# Fitting a nanobody to a DinB family protein

The surface this nanobody covers, on a DinB family protein from Chitinophagaceae, has two main parts. One is a helical stretch near the N-terminus, where aromatic rings alternate with very small side chains. The other is a neighboring acidic segment with exposed backbone and an arginine nearby.

Target sequence: MPRPATTEHAPYHAGYISLATGESVTELMRNHSAAIFEFYNALPESKADYAYASGKWTIKEMLQHIIDSERIFSYRVLRIARADKTPLPGFEENDYAAAAAVSVGKRSMASLKEELNLLRQSTDAMLASLTPESLQQTGTVNNHTPISANAVAFILFGHLLHHKNILEQRYL

Starting nanobody: QLQLVESGGGLVQAGGSLRLSCTASGSADSMGWFRQGPGKEREFVAVISVFTGYTYYVDSVKGRFTISRDNAKNTLYLQMNSLKSEDTAVYYCAALKSWDSRYDYWGKGTRVTVSS

In silico complex, binder last:
Amino acid sequence: MPRPATTEHAPYHAGYISLATGESVTELMRNHSAAIFEFYNALPESKADYAYASGKWTIKEMLQHIIDSERIFSYRVLRIARADKTPLPGFEENDYAAAAAVSVGKRSMASLKEELNLLRQSTDAMLASLTPESLQQTGTVNNHTPISANAVAFILFGHLLHHKNILEQRYL
Amino acid sequence: QLQLVESGGGLVQAGGSLRLSCTASGSADSMGWFRQGPGKEREFVAVISVFTGYTYYVDSVKGRFTISRDNAKNTLYLQMNSLKSEDTAVYYCAALKSWDSRYDYWGKGTRVTVSS
């Protein structure tokens, strides 16, 4: 499957898709999965509770957001690739972060990294199993124009790369 | 709640130019312009990603319209050049406060009329 055409997603998704370099979902995994794993596992314990400004997430809160997002995006890929046309909602990331705050405060960086690693392996196994026909399936998220499973897979990687860039530029 | 206020609409002759502005009351991850012509459904015009600067345009305006943003002022712009009668529409500013929010935010619109 080639990169998603502009008809395969809402305009707001284009920024994330642009970060995910590669010509197919298979190439995304080849290009990015190892680098993503290495980066997130190397996050320093000494900065676990660091935020670069008041009102911004700590690194642990960022990791929880990334974990939540991986579950949601992989779920969207699954539903859409299986031709399930049930409309899917977006999510309010700040509400999710607020609901998780007590739990995140009690979790170690090692625990958060392990959960992310398990999710990343599960996601890549699912993505590797998808056929071109299943990647071309479309659904709706946020009542936007139709989105393909292919586009959701690119958004999933784009989101990981977006937060990697933020961590590199503002936290580390 | 994120509020969006458009300005810069008006009456212009074909071939002319207008610049639309949209001031946002807070930050957003993505902002864009949509339009609704007489008797038509609302259609996408242009979008800019706040974090990458990536822009995307509908084919009918590509090369004529330019979307840009002033991050310091939370202001979105649409420079419209070489206007055609088919560009006549109410232009709406739209935003997602966070990239995957369940809620889109919309301005009230600004009217653009292109006379022949």

Numbering is sequential along each chain and follows no antibody scheme. At the start, binder F44, V47, F51, T52, Y54 and Y56 lie along the target's helical stretch, from T6 to L19. The binder's CDR3 loop sets W99 among target H13, Y16 and F73, then runs past target residues 90 to 93.

Each candidate is compared with the parent sequence, the best design so far. All structures and outcomes here are computed predictions, untested in the lab.

## Candidate 1: D29S+S98Y+Y103F

This trio underperforms in silico and is dropped. Binder D29 sits near the similarly charged target E93, so serine might ease a repulsion. But binder S98 and Y103, which rest against target E93 and E92, change too, and no reliable pose emerges to show what costs most.

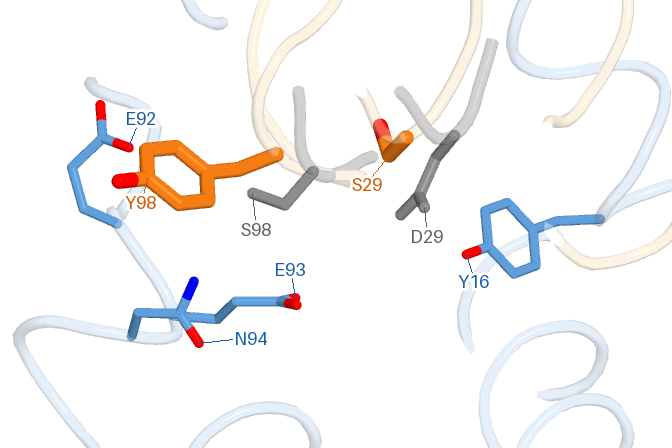
Binder S98Y and D29S, with old side chains gray and new ones orange, near target Y16, E92 and E93 in blue. Each close-up shows one of several predicted models, with close polar atoms joined by dashes; the text counts only contacts that most of the models share.

## Candidate 2: A95Y+D100Q+R102W

The result is roughly a tie in silico, so the parent sequence stays. The nanobody sits differently, however. D100Q gives up a salt bridge to target R76 and lies against E93, while R102W leaves the target's 90–92 loop for Y12 and G15. Binder Y95 finds no lasting contact. Similar outcomes can hide different interfaces.

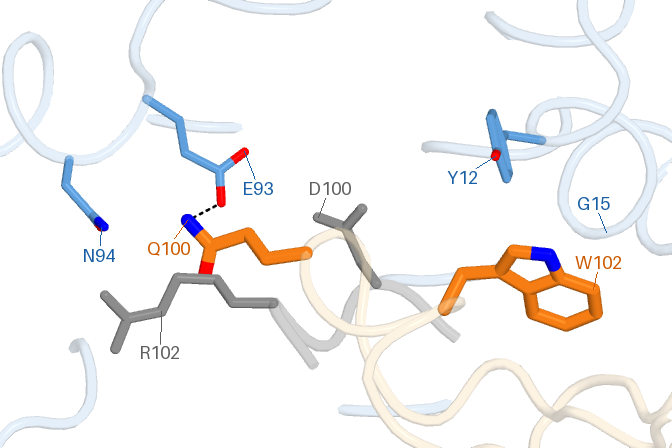
R102W and D100Q near target Y12, G15 and E93, with the old binder laid onto the new pose.

## Candidate 3: T52N+Y54F

The pair outperforms the parent sequence in silico and is carried forward. Where threonine leaned on target L19, binder N52 hydrogen-bonds to target S18 and the G15 backbone, which binder S49 now also bonds. Binder F54 still covers target A14 and S18 and adds G15. Glycine leaves the helix backbone accessible, which plausibly suits polar partners.

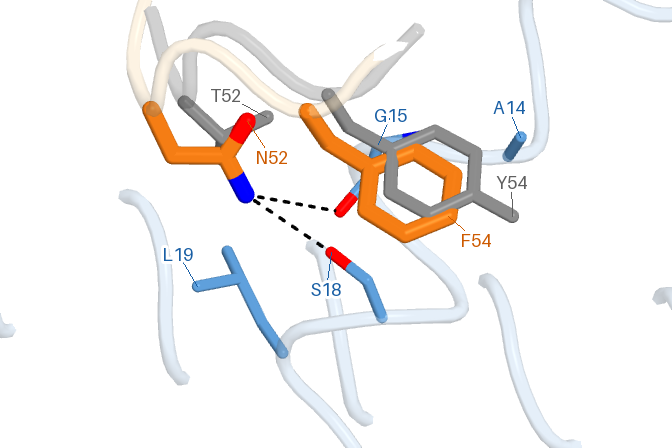
Y54F and T52N beside target A14, G15, S18 and L19.

## Candidate 4: Y56F+W99V+R102I

These changes outperform in silico and join the parent sequence. Binder F56 loses a hydrogen bond to target T6 but reaches P11 and A14. Binder V99 retains only target Y16 among tryptophan's partners, and I102 gives up a salt bridge with target E92. Elsewhere, binder D29 meets target Y16 and Y103 gains a backbone hydrogen bond to E92. With so much lost, the contacts do not readily explain the gain.

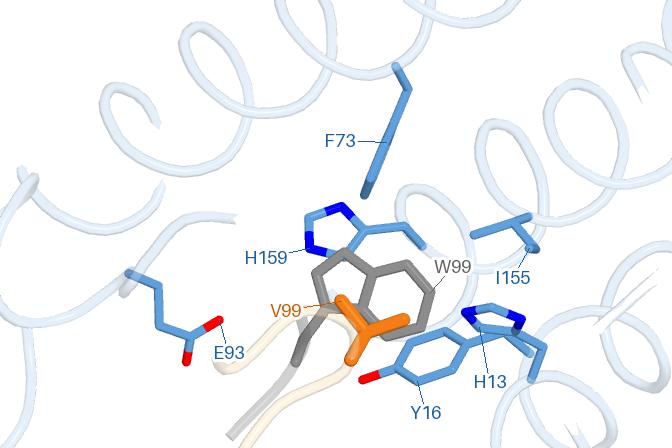
W99V among target H13, Y16, F73, I155 and H159.

## Candidate 5: G32A+F56Y+V99I+D104K

Together, the four outperform the parent sequence in silico, and all are kept. One carbon larger than valine, binder I99 reaches target F73 and H159 as well as Y16, so it may fit this aromatic pocket better, though its effect is not isolated. Binder Y56 stays on target T6 and P11, K104 grazes target E92, and A32 has no persistent target contact.

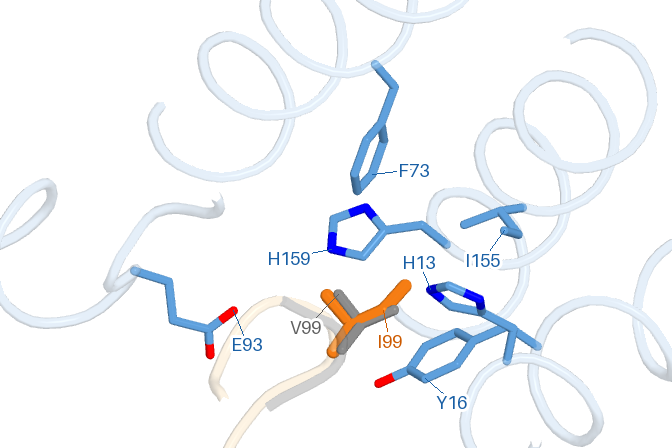
V99I with target Y16, F73 and H159.

## Candidate 6: V47I+S49N+I99D+S101H

This candidate underperforms heavily in silico and is discarded. It has no dependable pose, so any explanation is inference. I99D would put a charge among the rings of target Y16, F73 and H159, where shedding water is probably costly. The other changes add bulk near target P11, G15 and N142.

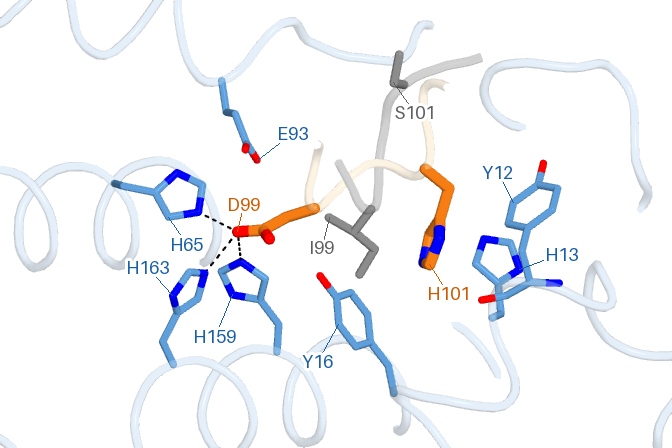
I99D and S101H near target Y12, Y16, E93 and H159.

## Candidate 7: A32G+F54Y+I102Q

In silico, this set outperforms, becoming the new parent sequence. Binder Q102 makes a backbone hydrogen bond to target E92, whereas I102 only brushed N142. Binder S101 and Y103 also re-engage E92, suggesting that CDR3 sits better along this polar loop. Binder Y54 covers the same patch as phenylalanine, and position 32 remains outside the interface.

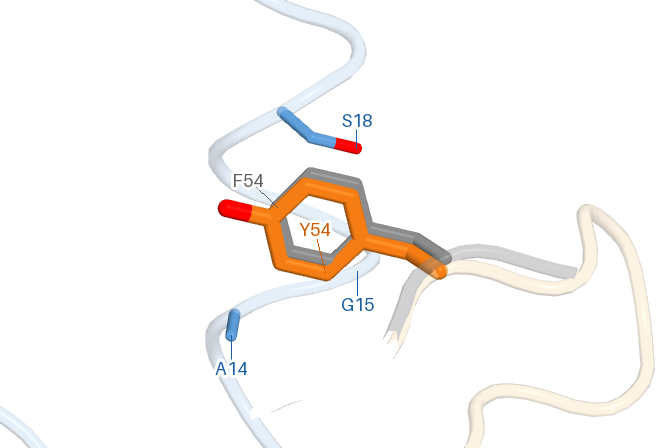
F54Y over target A14, G15 and S18.

## Candidate 8: Y54A+S101T

The two changes underperform by a wide margin in silico and are not kept. Alanine hardly reaches target A14, G15 and S18, small residues that probably need a broad ring over them. Meanwhile, binder T101 loses serine's hydrogen bonds to target E92 and N142, so both parts of the interface lose contacts.

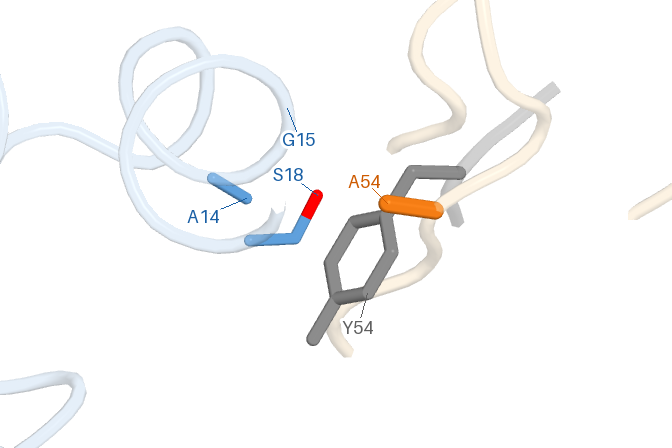
Y54A facing target A14, G15 and S18.

## Candidate 9: F51V+L96N+S101H

The parent sequence stays, as this candidate substantially underperforms in silico. Binder V51 keeps target H162 but loses G15, Y16 and L19, and binder N96 scarcely meets target Y12. H101 still hydrogen-bonds to target E92, though no longer to N142. Reduced hydrophobic coverage is a likely contributor.

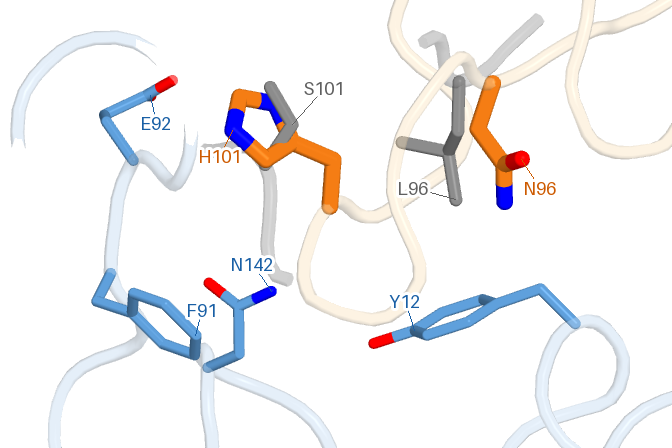
S101H and L96N with target Y12, E92 and N142.

## Candidate 10: V47T+N52H+S98M

This combination sharply underperforms in silico and is set aside. In the parent sequence, V47 touches target P11, N52 hydrogen-bonds to target S18, and S98 lies against target E93. Added polarity at the first site or bulk at the others could interfere, but the pose is too uncertain to tell.

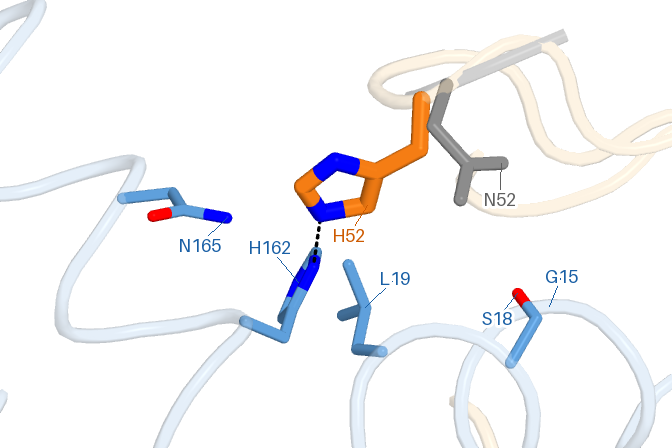
N52H near target G15, S18 and L19.

## Candidate 11: F51L+Y54A+D100F

These changes also underperform severely in silico, and none is retained. They remove two rings from the target's helical stretch, along with the carboxylate that pairs with target R76. No trustworthy placement is predicted, perhaps because several anchors go at once.

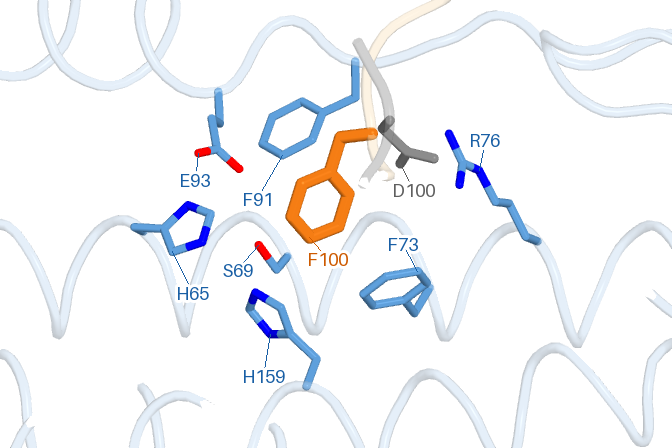
D100F among target F73, R76, F91 and E93.

## Candidate 12: D29Y+S49L+Y54W+S98Y

The parent sequence far outperforms this candidate in silico and remains in place. Every side chain grows: binder 49 and 54 beside target G15, 29 beside Y16, and 98 beside E93. Crowding is a reasonable guess, but there is no settled pose to check it against.

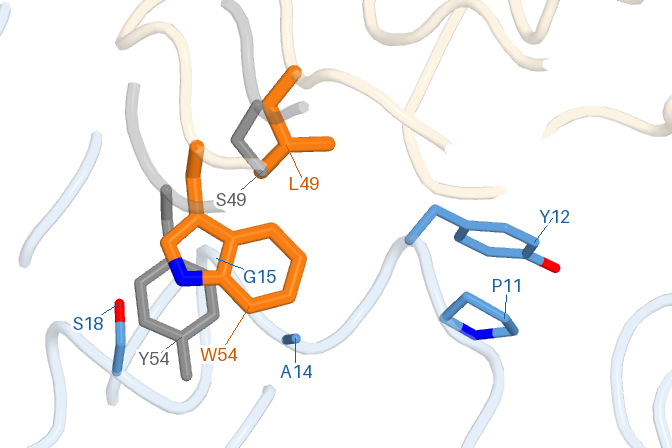
Y54W and S49L beside target Y12, A14, G15 and S18.

## Candidate 13: L96K+I99F+Q102H

This set strongly underperforms in silico and is dropped. Binder F99 adds contacts with target F73 and I155, but H102 shifts from target E92 to N142 and N143. Binder S101 loses its hydrogen bond to E92, and K96 brings a charged side chain against target Y12. A fuller pocket apparently cannot compensate.

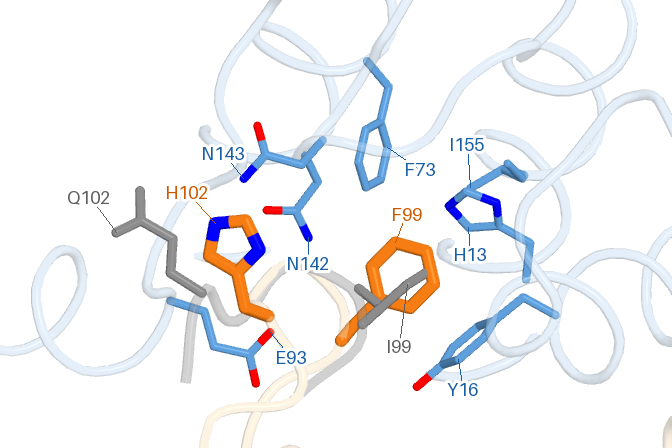
I99F and Q102H with target Y16, F73, N142 and N143.

## Candidate 14: Y54F+S98G+I99L

The candidate greatly underperforms in silico, leaving the parent sequence unchanged. Binder L99 trades target H13 for F73, I155 and H159, while F54 holds its patch. Binder G98 only skims target E93, and D29 loses target Y16. Glycine may make CDR3 too flexible.

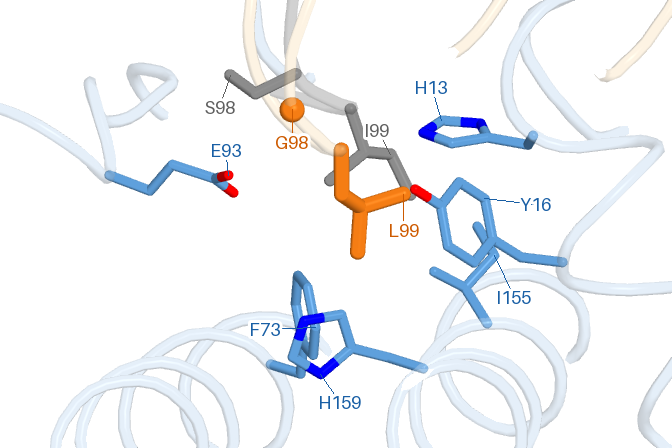
I99L and S98G near target H13, Y16, F73 and E93.

## Candidate 15: S49F+F51G+Y54F+Y103S

In silico, these four underperform by a large margin and are rejected. Binder F49 gains contacts along target Y12, A14, G15 and Y16, and F54 stays put. However, G51 loses all its target partners, including L19 and H162, and binder S103 nearly loses target E92. The new ring seems a poor substitute for the two removed.

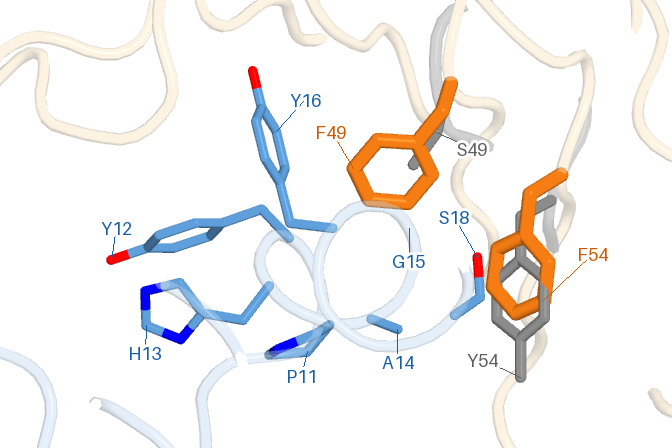
Y54F and S49F along target Y12, A14, G15, Y16 and S18.

## Candidate 16: D29L+S49A+Y54F

This trio underperforms heavily in silico and goes no further. Binder L29 touches target Y16 but cannot make aspartate's hydrogen bond, while A49 and F54 keep their predecessors' contacts. Farther away, binder Q102 and Y103 let go of target E92 as K104 forms a salt bridge to it. These shifts do not clearly account for so large a drop.

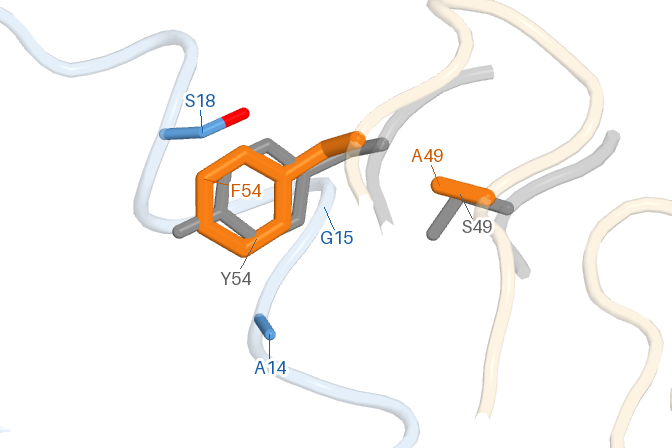
Y54F and S49A opposite target A14, G15 and S18.

## Candidate 17: S30F+Y54F+I99L+Q102I

The combination underperforms in silico, so the parent sequence stands. Binder F30 and L99 both meet target Y12 and Y16, F54 keeps its patch, and I102 preserves the backbone bond to target E92. But hydrogen bonds from binder D29 and N52 to target Y16 and S18 disappear, which may outweigh the added packing.

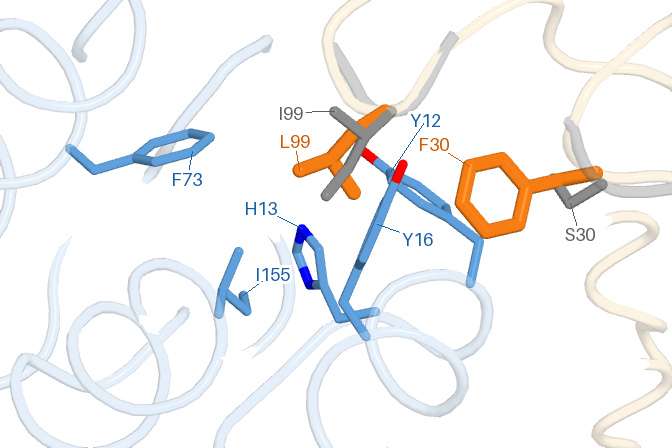
I99L and S30F among target Y12, Y16 and F73.

## The resulting design: T52N+W99I+R102Q+D104K

Candidate 7 is the best of the series. With four net changes, it far outperforms the starting nanobody in silico, and its interface is predicted with confidence.

Final sequence: QLQLVESGGGLVQAGGSLRLSCTASGSADSMGWFRQGPGKEREFVAVISVFNGYTYYVDSVKGRFTISRDNAKNTLYLQMNSLKSEDTAVYYCAALKSIDSQYKYWGKGTRVTVSS

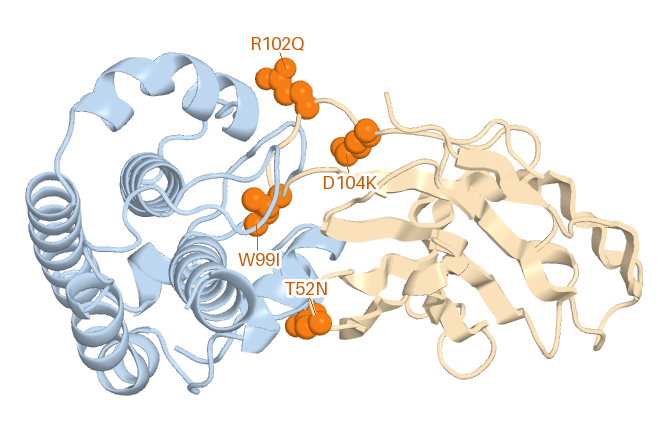
The whole final complex, with the target pale blue, the binder pale orange and side chains that differ from the start as orange spheres.

## What this target wants

Because every candidate bundles changes, preferences at single positions are inferences.

Along the target's helical stretch, the predictions favor aromatic rings at binder 51, 54 and 56, with asparagine at 52 to hydrogen-bond to target S18. Hydrophobic binder V47 and L96 cover target P11 and Y12. Beside target Y16, they favor aspartate at binder 29 and a compact, beta-branched side chain such as isoleucine at 99.

Along the acidic segment, they favor a largely polar CDR3: serine at 98, aspartate at 100 for target R76, and S101, Q102 and Y103 gathered around target E92.

The predictions argue against removing the rings at binder 51 or 54, placing charge at 96 or 99, and enlarging the serines at 49, 98 or 101. They also give little support to extra packing that comes at the expense of these anchors.